# Designing a Helical Binder Against D-alanyl-D-alanine Dipeptidase

The target is D-alanyl-D-alanine dipeptidase, a bacterial enzyme that cleaves the dipeptide D-alanyl-D-alanine. The binder is a small helical protein of 94 residues. No binding has been measured here: the structures and the outcomes alike are computed, so every effect described is a prediction.

Target sequence: MFYKWDCSLTKIQKEGYGDVTMKDTDLVLLDRIAPSILIEMRYATVYNFAKRALYPSLCCFLRKKVADKLFSVQAQLNKQGLGLKVYDGYRPHSVQKQLWEICPDPRFVADPKKGSKHSRGAAVDLTLVDRSGQELPMPTPFDTFTPQAHRHCQNLPADVLENRALLERAMEEQGFLPLPTEWWHFDDEEWESYPLVDLSFEALCALSCSS

Starting binder sequence: MEEKIKELKKQIEFLEENIDKFSKEEIKKKLAGILSFQLPIHEEVAKEYEESGNKEKLDLLKYLKAIYFIISIVSIIDSKEEKKEFLEEFKKLQ

Modelled complex:
């Protein structure tokens, strides 16, 4: 067992003197914005393509505006008896560098010189779950970089094709852009407006508590 | 709510303690049952937090999500021995 987490980093103080409103550009805890979205932060475990626990906790951070869009996606999916499960959100830029050192292949890992949309707080990796919280069938497991993960792959079971299309449509309707090579990955359409960030999860938790 | 959380813990502990006695299919069914039992609890607490902004409800939600995380990861682990080791992380939750 290789992953670690610290649940104390998830504590948030919501009220204080002179109430501070979260801004659209703030990196915020997804649970504060979309509490019903399920989370399985794979980089807090060894069960990822790098086979390393790169996060110290299972917290998911995103730009507030991006998290607001995810709340809207979740609300639409709930009408169909479905929901989201998030595998990854904000990724500190130093973690992107570590991924590149493990796998310096631009087909699989974004070059740190260009940066990842995850490090802008403007990308999510996610899937659909049913009413019992179980994942719907999809083309591949998360972080499986084979031709079957590409969105144009059609040699897949009919239910898998339907589920991929459903997730893609639900996300696009709320202003997300699908990545052609990864069925699970979506960028916020305004991702260019957000700078690359290298704040640690500890620092983000501290900023949230101080507000 | 407290009784629901106690029952959830009991189901997880029962699986961990007896996992060597179950077939792969039985383990899969037990995990699915735990997820099905837990999701309504998540939804109730999430709704309460949405309505109140109450810090204690957010803390409870984070606790429930940590449990969900453990169960969801156990579901993708191949070996019983690794599943058992990962389930032992549940005992570290507060």
């Amino acid at each position: 067992m290789f992953y670690k987490w610290d649940c104390s980093l998830t504590k948030i103080q919501k009220e204080g003197y002179g109430d501070v409103t979260m801004k659209d550009t703030d990196l915020v805890l997804l649970d504060r914005i979309a509490p019903s979205i399920l989370i399985e932060m794979r980089y807090a475990t060894v069960y990822n393509f790098a086979k390393r626990a790169l996060y110290p906790s299972l917290c998911c951070f995103l730009r507030k505006k991006v998290a607001d869009k995810l709340f809207s996606v979740q609300a639409q999916l709930n009408k169909q008896g479905l929901g989201l499960k998030v595998y990854d959100g904000y990724r500190p830029h130093s973690v992107q560098k570590q991924l590149w050192e493990i796998c310096p292949d631009p087909r699989f890992v974004a070059d740190p010189k260009k940066g990842s949309k995850h490090s802008r707080g403007a990308a999510v990796d996610l899937t659909l779950v049913d009413r019992s919280g179980q994942e719907l069938p999809m083309p591949t497991p998360f972080d499986t970089f084979t031709p079957q993960a590409h969105r144009h792959c059609q040699n897949l079971p009919a239910d898998v094709l339907e589920n991929r299309a459903l997730l893609e449509r639900a996300m696009e309707e709320q202003g997300f852009l699908p990545l052609p090579t990864e069925w699970w990955h979506f960028d916020d359409e305004e991702w260019e407006s957000y700078p690359l960030v290298d704040l640690s999860f500890e620092a983000l938790c501290a900023l949230s508590c101080s507000s | 709510m407290e009784e629901k959380i106690k029952e959830l813990k009991k189901q997880i502990e029962f699986l961990e303690e007896n996992i060597d006695k179950f077939s792969k299919e039985e383990i899969k069914k037990k995990l699915a049952g735990i997820l099905s039992f837990q999701l309504p609890i998540h939804e109730e607490v999430a709704k309460e937090y949405e309505e109140s902004g109450n810090k204690e409800k957010l803390d409870l939600l984070k606790y429930l999500k940590a449990i969900y995380f453990i169960i969801s990861i156990v579901s993708i682990i191949d070996s019983k021995e690794e599943k058992k080791e990962f389930l032992e992380e549940f005992k570290k939750l507060q």

The site poses a mixed chemical problem. Target loops offer greasy and aromatic surface, including W5, P35, L38 and Y47, but charged residues sit among them: D31, R32, E40, R42 and K85. Loop backbone also presents polar groups that need partners. A binder must therefore cover hydrophobic patches while matching charge and hydrogen bonds.

The starting design does this mostly with helices 2 and 3. On helix 2, binder residues L39, H42, A46, Y49 and E50 lie along target residues P35 to L38 and neighbouring loops. On helix 3, K65 forms a salt bridge with target D31, Y68 hydrogen-bonds to target K85, and F69 and I73 cover target residues around T45. Helix 4 adds F86 near target Y47. Each mutation below is made on the best design so far, called the reference.

## K62T

The K62T variant scores far below the reference, which stays unchanged. K62 sits on binder helix 3, where its side chain hydrogen-bonds to the backbone of target T10 and lies against T10 and I12. With threonine there, the model no longer settles on a reliable placement of the binder, so no new contacts can be read. A likely reason is length: threonine is polar but much shorter than lysine, and may not reach the same partner.

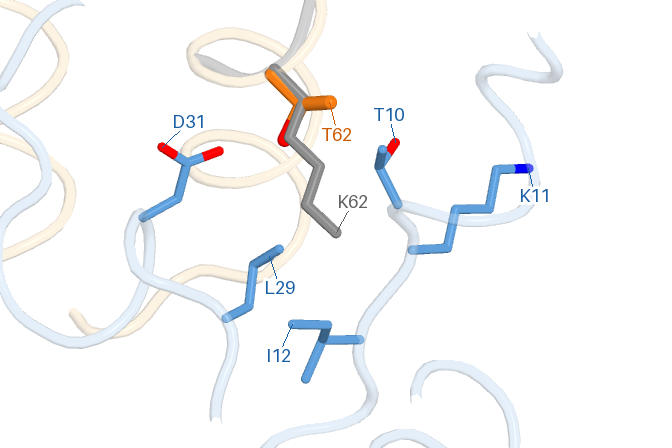
Close-up of K62T laid onto the reference's pose, with the old side chain in gray, the new one in orange and target residues T10, K11, I12, L29 and D31 in blue. The close-ups each come from a single predicted structure, whose polar contacts are dashed; only those that persist from model to model count as bonds in the text.

## K65R

K65R is a predicted gain, and it becomes part of the new reference. This helix 3 residue begins as a lysine that forms a salt bridge with target D31 and hydrogen-bonds to the backbone of target P35 and I37. Arginine keeps the salt bridge, gives up those backbone bonds and gains contact with target I39. Nearby, binder Y68 also touches I39 but loses a hydrogen bond to the backbone of G133, while binder F69 loses contact with target E40 and M41. The trade is not a simple addition of contacts. Perhaps arginine's larger side chain helps by serving the acidic D31 and the greasy I39 together.

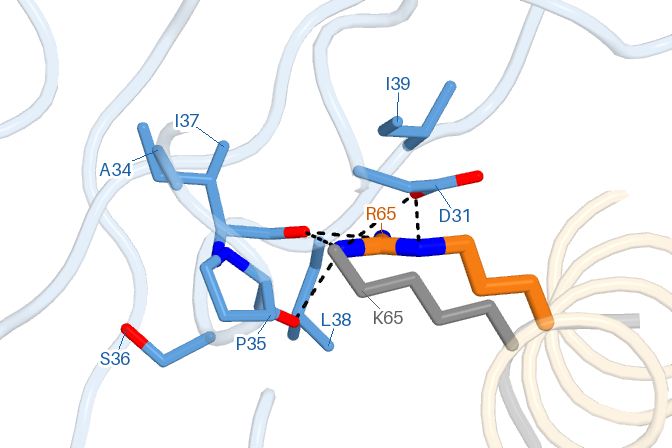
Close-up of K65R with target residues D31, A34, P35, S36, I37, L38 and I39.

## H42L

Replacing histidine with leucine in H42L is predicted to be strongly harmful, so the mutation is dropped. In the reference, H42 on helix 2 rests against target L38, and its side chain hydrogen-bonds to the backbone of target P35. The leucine variant yields no dependable binding pose. Leucine could suit L38, but its side chain cannot form hydrogen bonds, and the lost polar partner probably matters here.

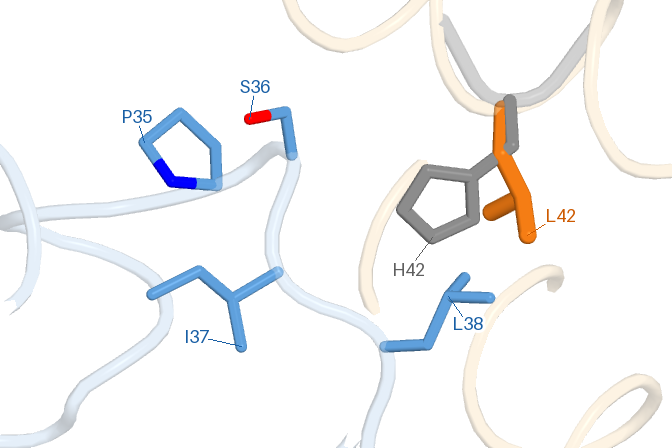
Close-up of H42L laid onto the reference's pose, with target residues P35, S36, I37 and L38.

## L58F

For L58F, the model predicts a large loss, and the reference stands. L58 lies near the start of helix 3, against target D31 and R32. Phenylalanine is also hydrophobic, so greasiness alone is not what changes. Its ring is bulkier, however, and may not fit the space that leucine occupies. The computed position of the binder becomes too uncertain to show where the ring would go.

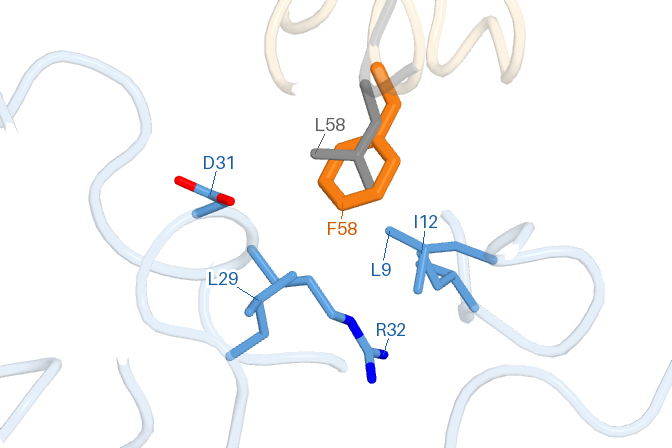
Close-up of L58F laid onto the reference's pose, with target residues L9, I12, L29, D31 and R32.

## I77L

I77L scores about level with the reference and is not carried forward. I77 sits in the loop after helix 3 and touches target Y47. Leucine makes the same contact. The two side chains have the same size and similar greasiness, differing only in branching, which probably explains why the swap looks harmless.

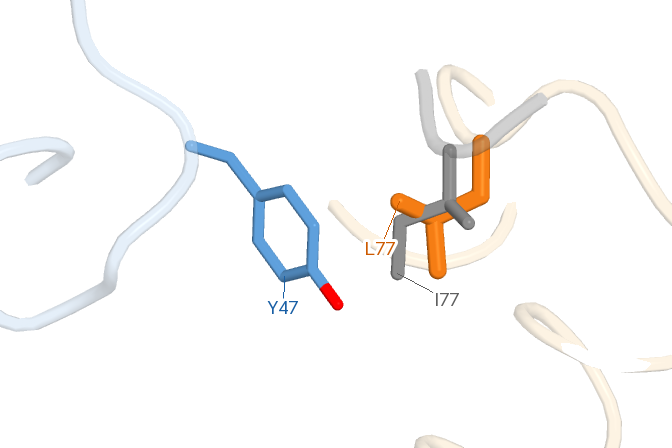
Close-up of I77L with target residue Y47.

## E50Q

E50Q falls far below the reference, which is kept. E50, on helix 2, lies against target P35. In the variant the whole pose shifts: Q50 now meets target C59 and C205, and binder L58 loses its contact with target D31. Glutamine is close to glutamate in size but carries no charge, so the negative charge may help hold the original arrangement. That is tentative, since the reference shows no salt bridge from E50.

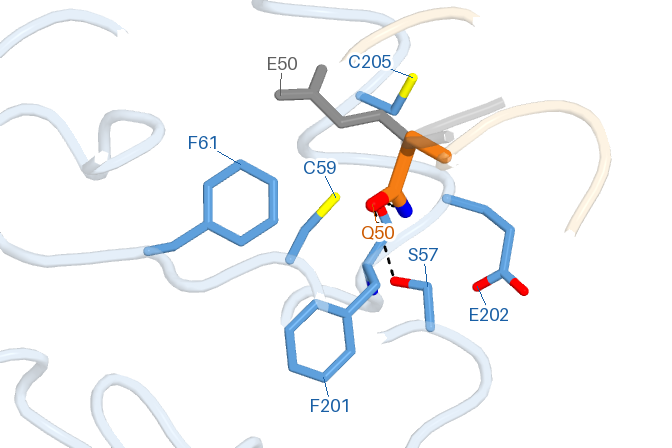
Close-up of E50Q, with the old binder laid onto the new pose and target residues S57, C59, F61, F201, E202 and C205.

## K55L

K55L makes no meaningful predicted difference, and K55 is retained. In the reference this helix 3 lysine has no lasting contact with the target. Leucine does touch target Q13, and binder E89 gains a contact with target Y3, yet neither translates into a better score. A greasy side chain beside a polar glutamine may simply have little to offer.

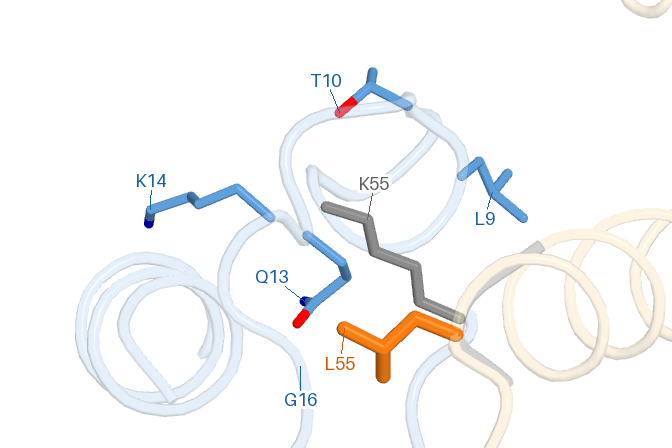
Close-up of K55L with target residues L9, T10, Q13, K14 and G16.

## F69I

F69I is predicted to impair binding severely, and the reference keeps its phenylalanine. F69, on helix 3, covers target A44, T45 and L58. Isoleucine still touches L58 but trades the other two for F2, I39 and E40. Elsewhere, binder F86 gains contact with target M1, while binder I76 loses target R42. The number of contacts does not collapse, so it cannot account for the drop. A plausible cause is the loss of the broad aromatic ring, which isoleucine cannot replace.

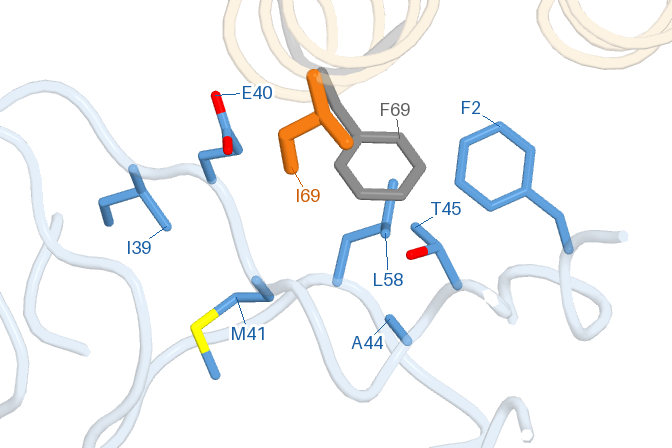
Close-up of F69I with target residues F2, I39, E40, M41, A44, T45 and L58.

## S72E

With S72E comes a large predicted loss, and the serine stays. S72 is on helix 3, where it touches target E40 and hydrogen-bonds to it. The mutation puts a second acidic side chain next to an acidic target residue. Repulsion between like charges is the likely problem, and the model finds no trustworthy arrangement for the variant.

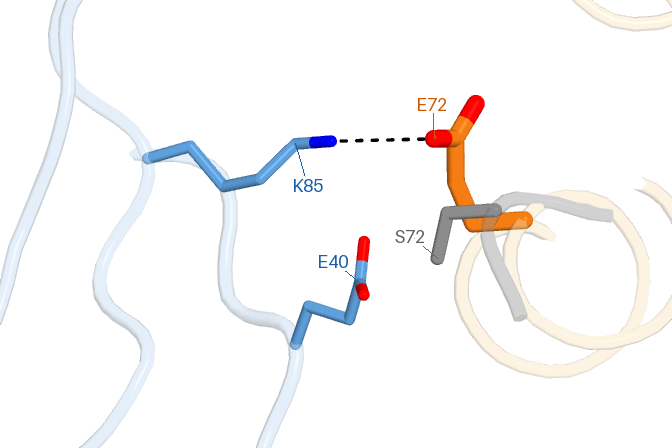
Close-up of S72E with target residues E40 and K85.

## E50M

E50M, a second mutation at this helix 2 position, also ranks far below the reference and is set aside. Methionine is uncharged and more hydrophobic than glutamate, which might seem suited to neighbouring target P35. Even so, the predicted complex loses its definition. As with glutamine, the negative charge is gone, which again hints that it is useful.

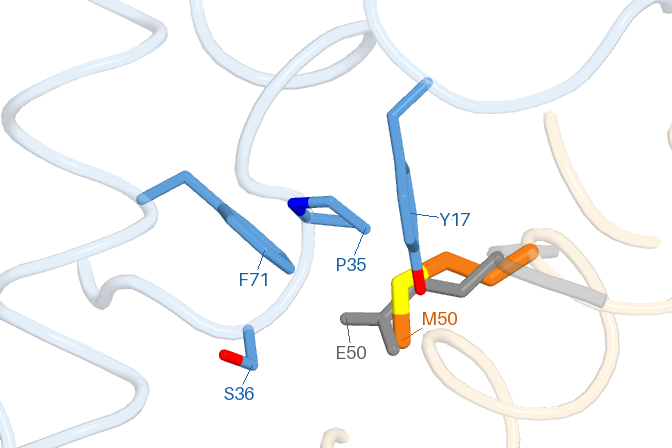
Close-up of E50M laid onto the reference's pose, with target residues Y17, P35, S36 and F71.

## A46Q

The A46Q variant fares far worse than the reference in the prediction, so alanine remains. A46 sits on the face of helix 2 that meets target P35 and S36. Glutamine is much larger and polar, and probably crowds a place where a small side chain lets helix and loop come close. No settled pose emerges to show how the longer side chain might be accommodated.

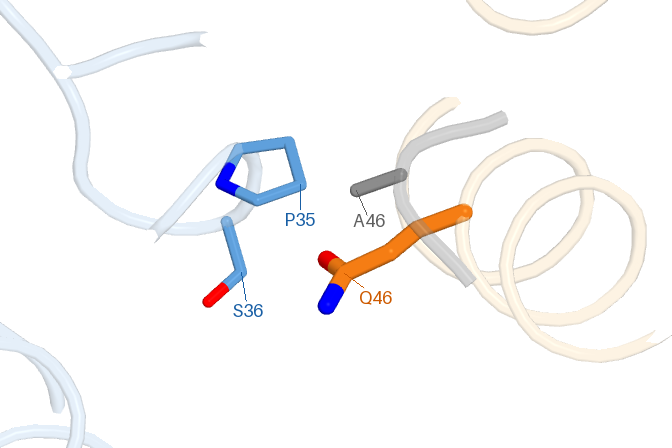
Close-up of A46Q with target residues P35 and S36.

## E50L

E50L is strongly harmful by prediction, and E50 is kept once more. Leucine leaves target P35 and instead meets C59, F61 and C205, with the binder in a different pose. These are new contacts, but they belong to a less favored arrangement. Glutamine, methionine and leucine differ in shape and polarity; what they share is the missing negative charge.

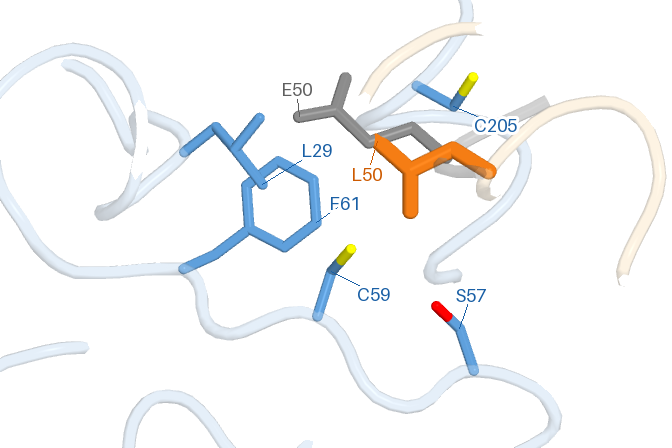
Close-up of E50L, with the old binder laid onto the new pose and target residues L29, S57, C59, F61 and C205.

## F86R

F86R brings a large predicted loss and is not adopted. On helix 4 of the reference, F86 covers target F2, T45 and Y47. Arginine keeps only a faint contact with Y47. Binder I76 picks up Y47 but loses R42, and binder Y68 loses I39. A charged, flexible side chain is probably a poor substitute for an aromatic ring against this largely greasy, aromatic patch.

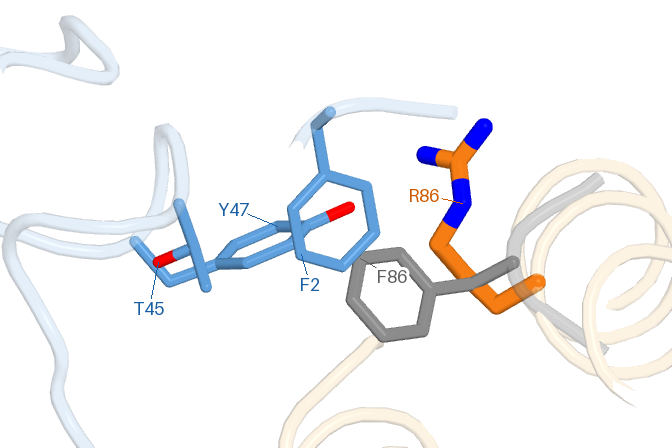
Close-up of F86R with target residues F2, T45 and Y47.

## L35M

L35M scores above the reference and is carried forward alongside K65R. Residue 35 lies on helix 2 at the edge of the interface, where leucine has only slight contact with target S132 and Q134. Methionine adds an equally slight contact with G133. Farther away, binder F69 and E89 both gain target W5, while Y68 loses I39. The local contacts are too weak to explain the gain, and whether the distant changes cause it remains open.

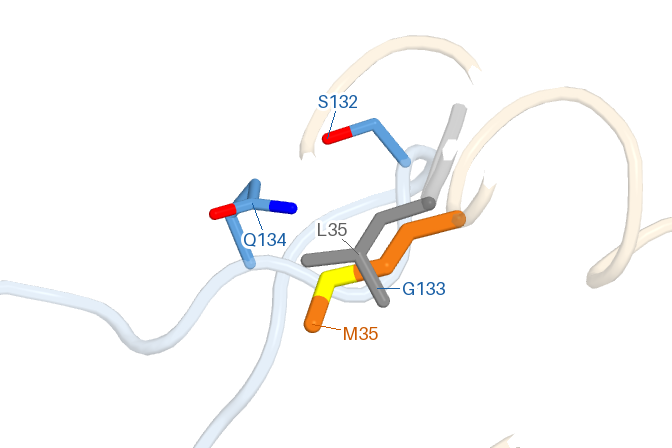
Close-up of L35M with target residues S132, G133 and Q134.

## Q94N

Q94N leaves the predicted result essentially unchanged, so Q94 stays. This is the binder's last residue, and neither glutamine nor asparagine holds a steady contact with the target. A small change in side-chain length, with polarity preserved, has little to act on here.

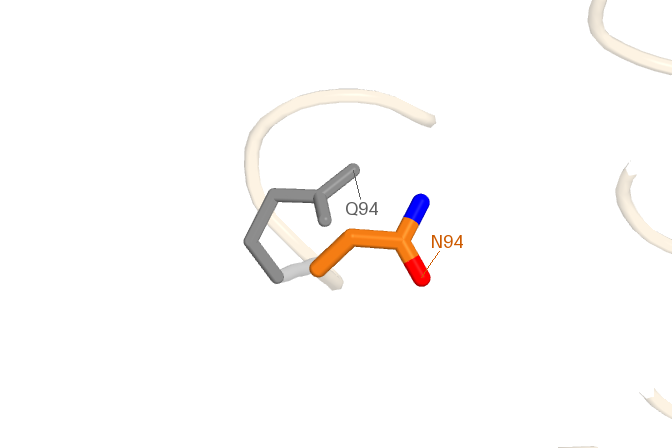
Close-up of Q94N, where no target residue is close enough to be drawn.

## I73F

I73F is predicted to be severely damaging, and isoleucine is kept. I73, on helix 3, touches target E40, T45 and Y47. Phenylalanine retains all three and adds R42, but the pose shifts. Contacts then vanish elsewhere: binder L39 with target R131, K55 with Y17, and F69 with W5. The larger ring may push the helix away from its preferred position, so gains at one residue cost others.

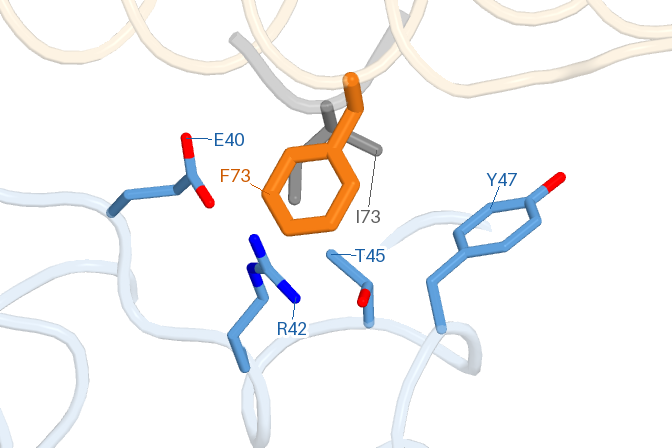
Close-up of I73F with target residues E40, R42, T45 and Y47.

## A32L

A32L scores below the reference, a plain loss though not among the largest, and A32 remains. This helix 2 alanine only grazes target Q134. Leucine makes a fuller contact with Q134, while binder K55 loses target Y17. More hydrophobic surface against a polar glutamine is probably a weak bargain, though the contacts do not settle the matter.

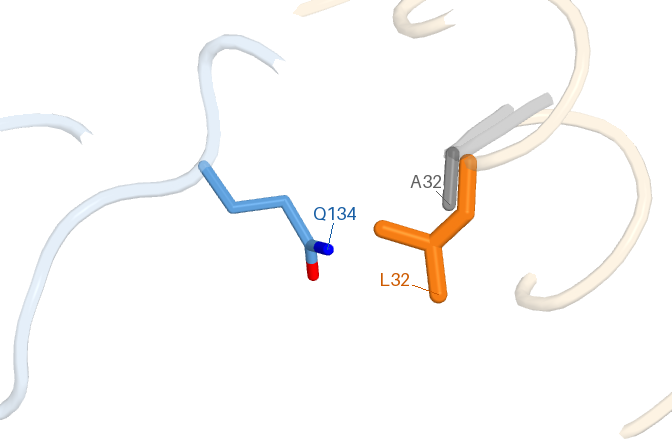
Close-up of A32L with target residue Q134.

## The final design

The best design carries two mutations, K65R and L35M, and is predicted to improve on the start.

Final binder sequence: MEEKIKELKKQIEFLEENIDKFSKEEIKKKLAGIMSFQLPIHEEVAKEYEESGNKEKLDLLKYLRAIYFIISIVSIIDSKEEKKEFLEEFKKLQ

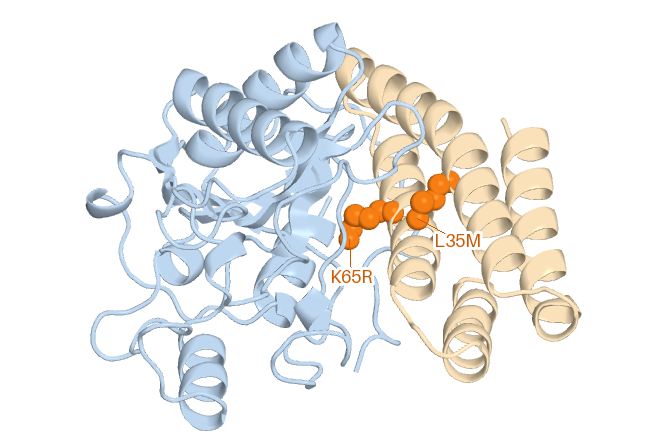
The whole final complex, with the target in pale blue, the binder in pale orange and the side chains that differ from the start as orange spheres.

## What this target wants from a binder

The predictions favor a binder whose third helix carries much of the interface. Position 65 wants a long, positively charged side chain for target D31, with arginine preferred over lysine. Position 62 favors lysine, which reaches the backbone of T10, over the shorter threonine. Position 72 favors a small polar serine beside E40; an added acid there is best avoided.

Hydrophobic positions need the right shape as well as greasiness. Aromatic rings are favored at 69 and 86, near target residues such as T45 and Y47. Leucine at 58 and isoleucine at 73 both outperform the bulkier phenylalanine, whereas 77 accepts isoleucine or leucine equally.

On helix 2, histidine at 42 suits the region of P35 and L38 better than leucine. Small alanines are preferred at 46 and 32. Glutamate at 50 beats all three uncharged replacements tried, although its visible contacts do not show why. Methionine at 35 is favored over leucine, also without a clear local reason. Positions 55 and 94 tolerate the single changes tested.

The broader lesson is that a new contact is not automatically a gain. Several variants add contacts yet score worse, so a mutation is best judged by whether the whole predicted arrangement survives it.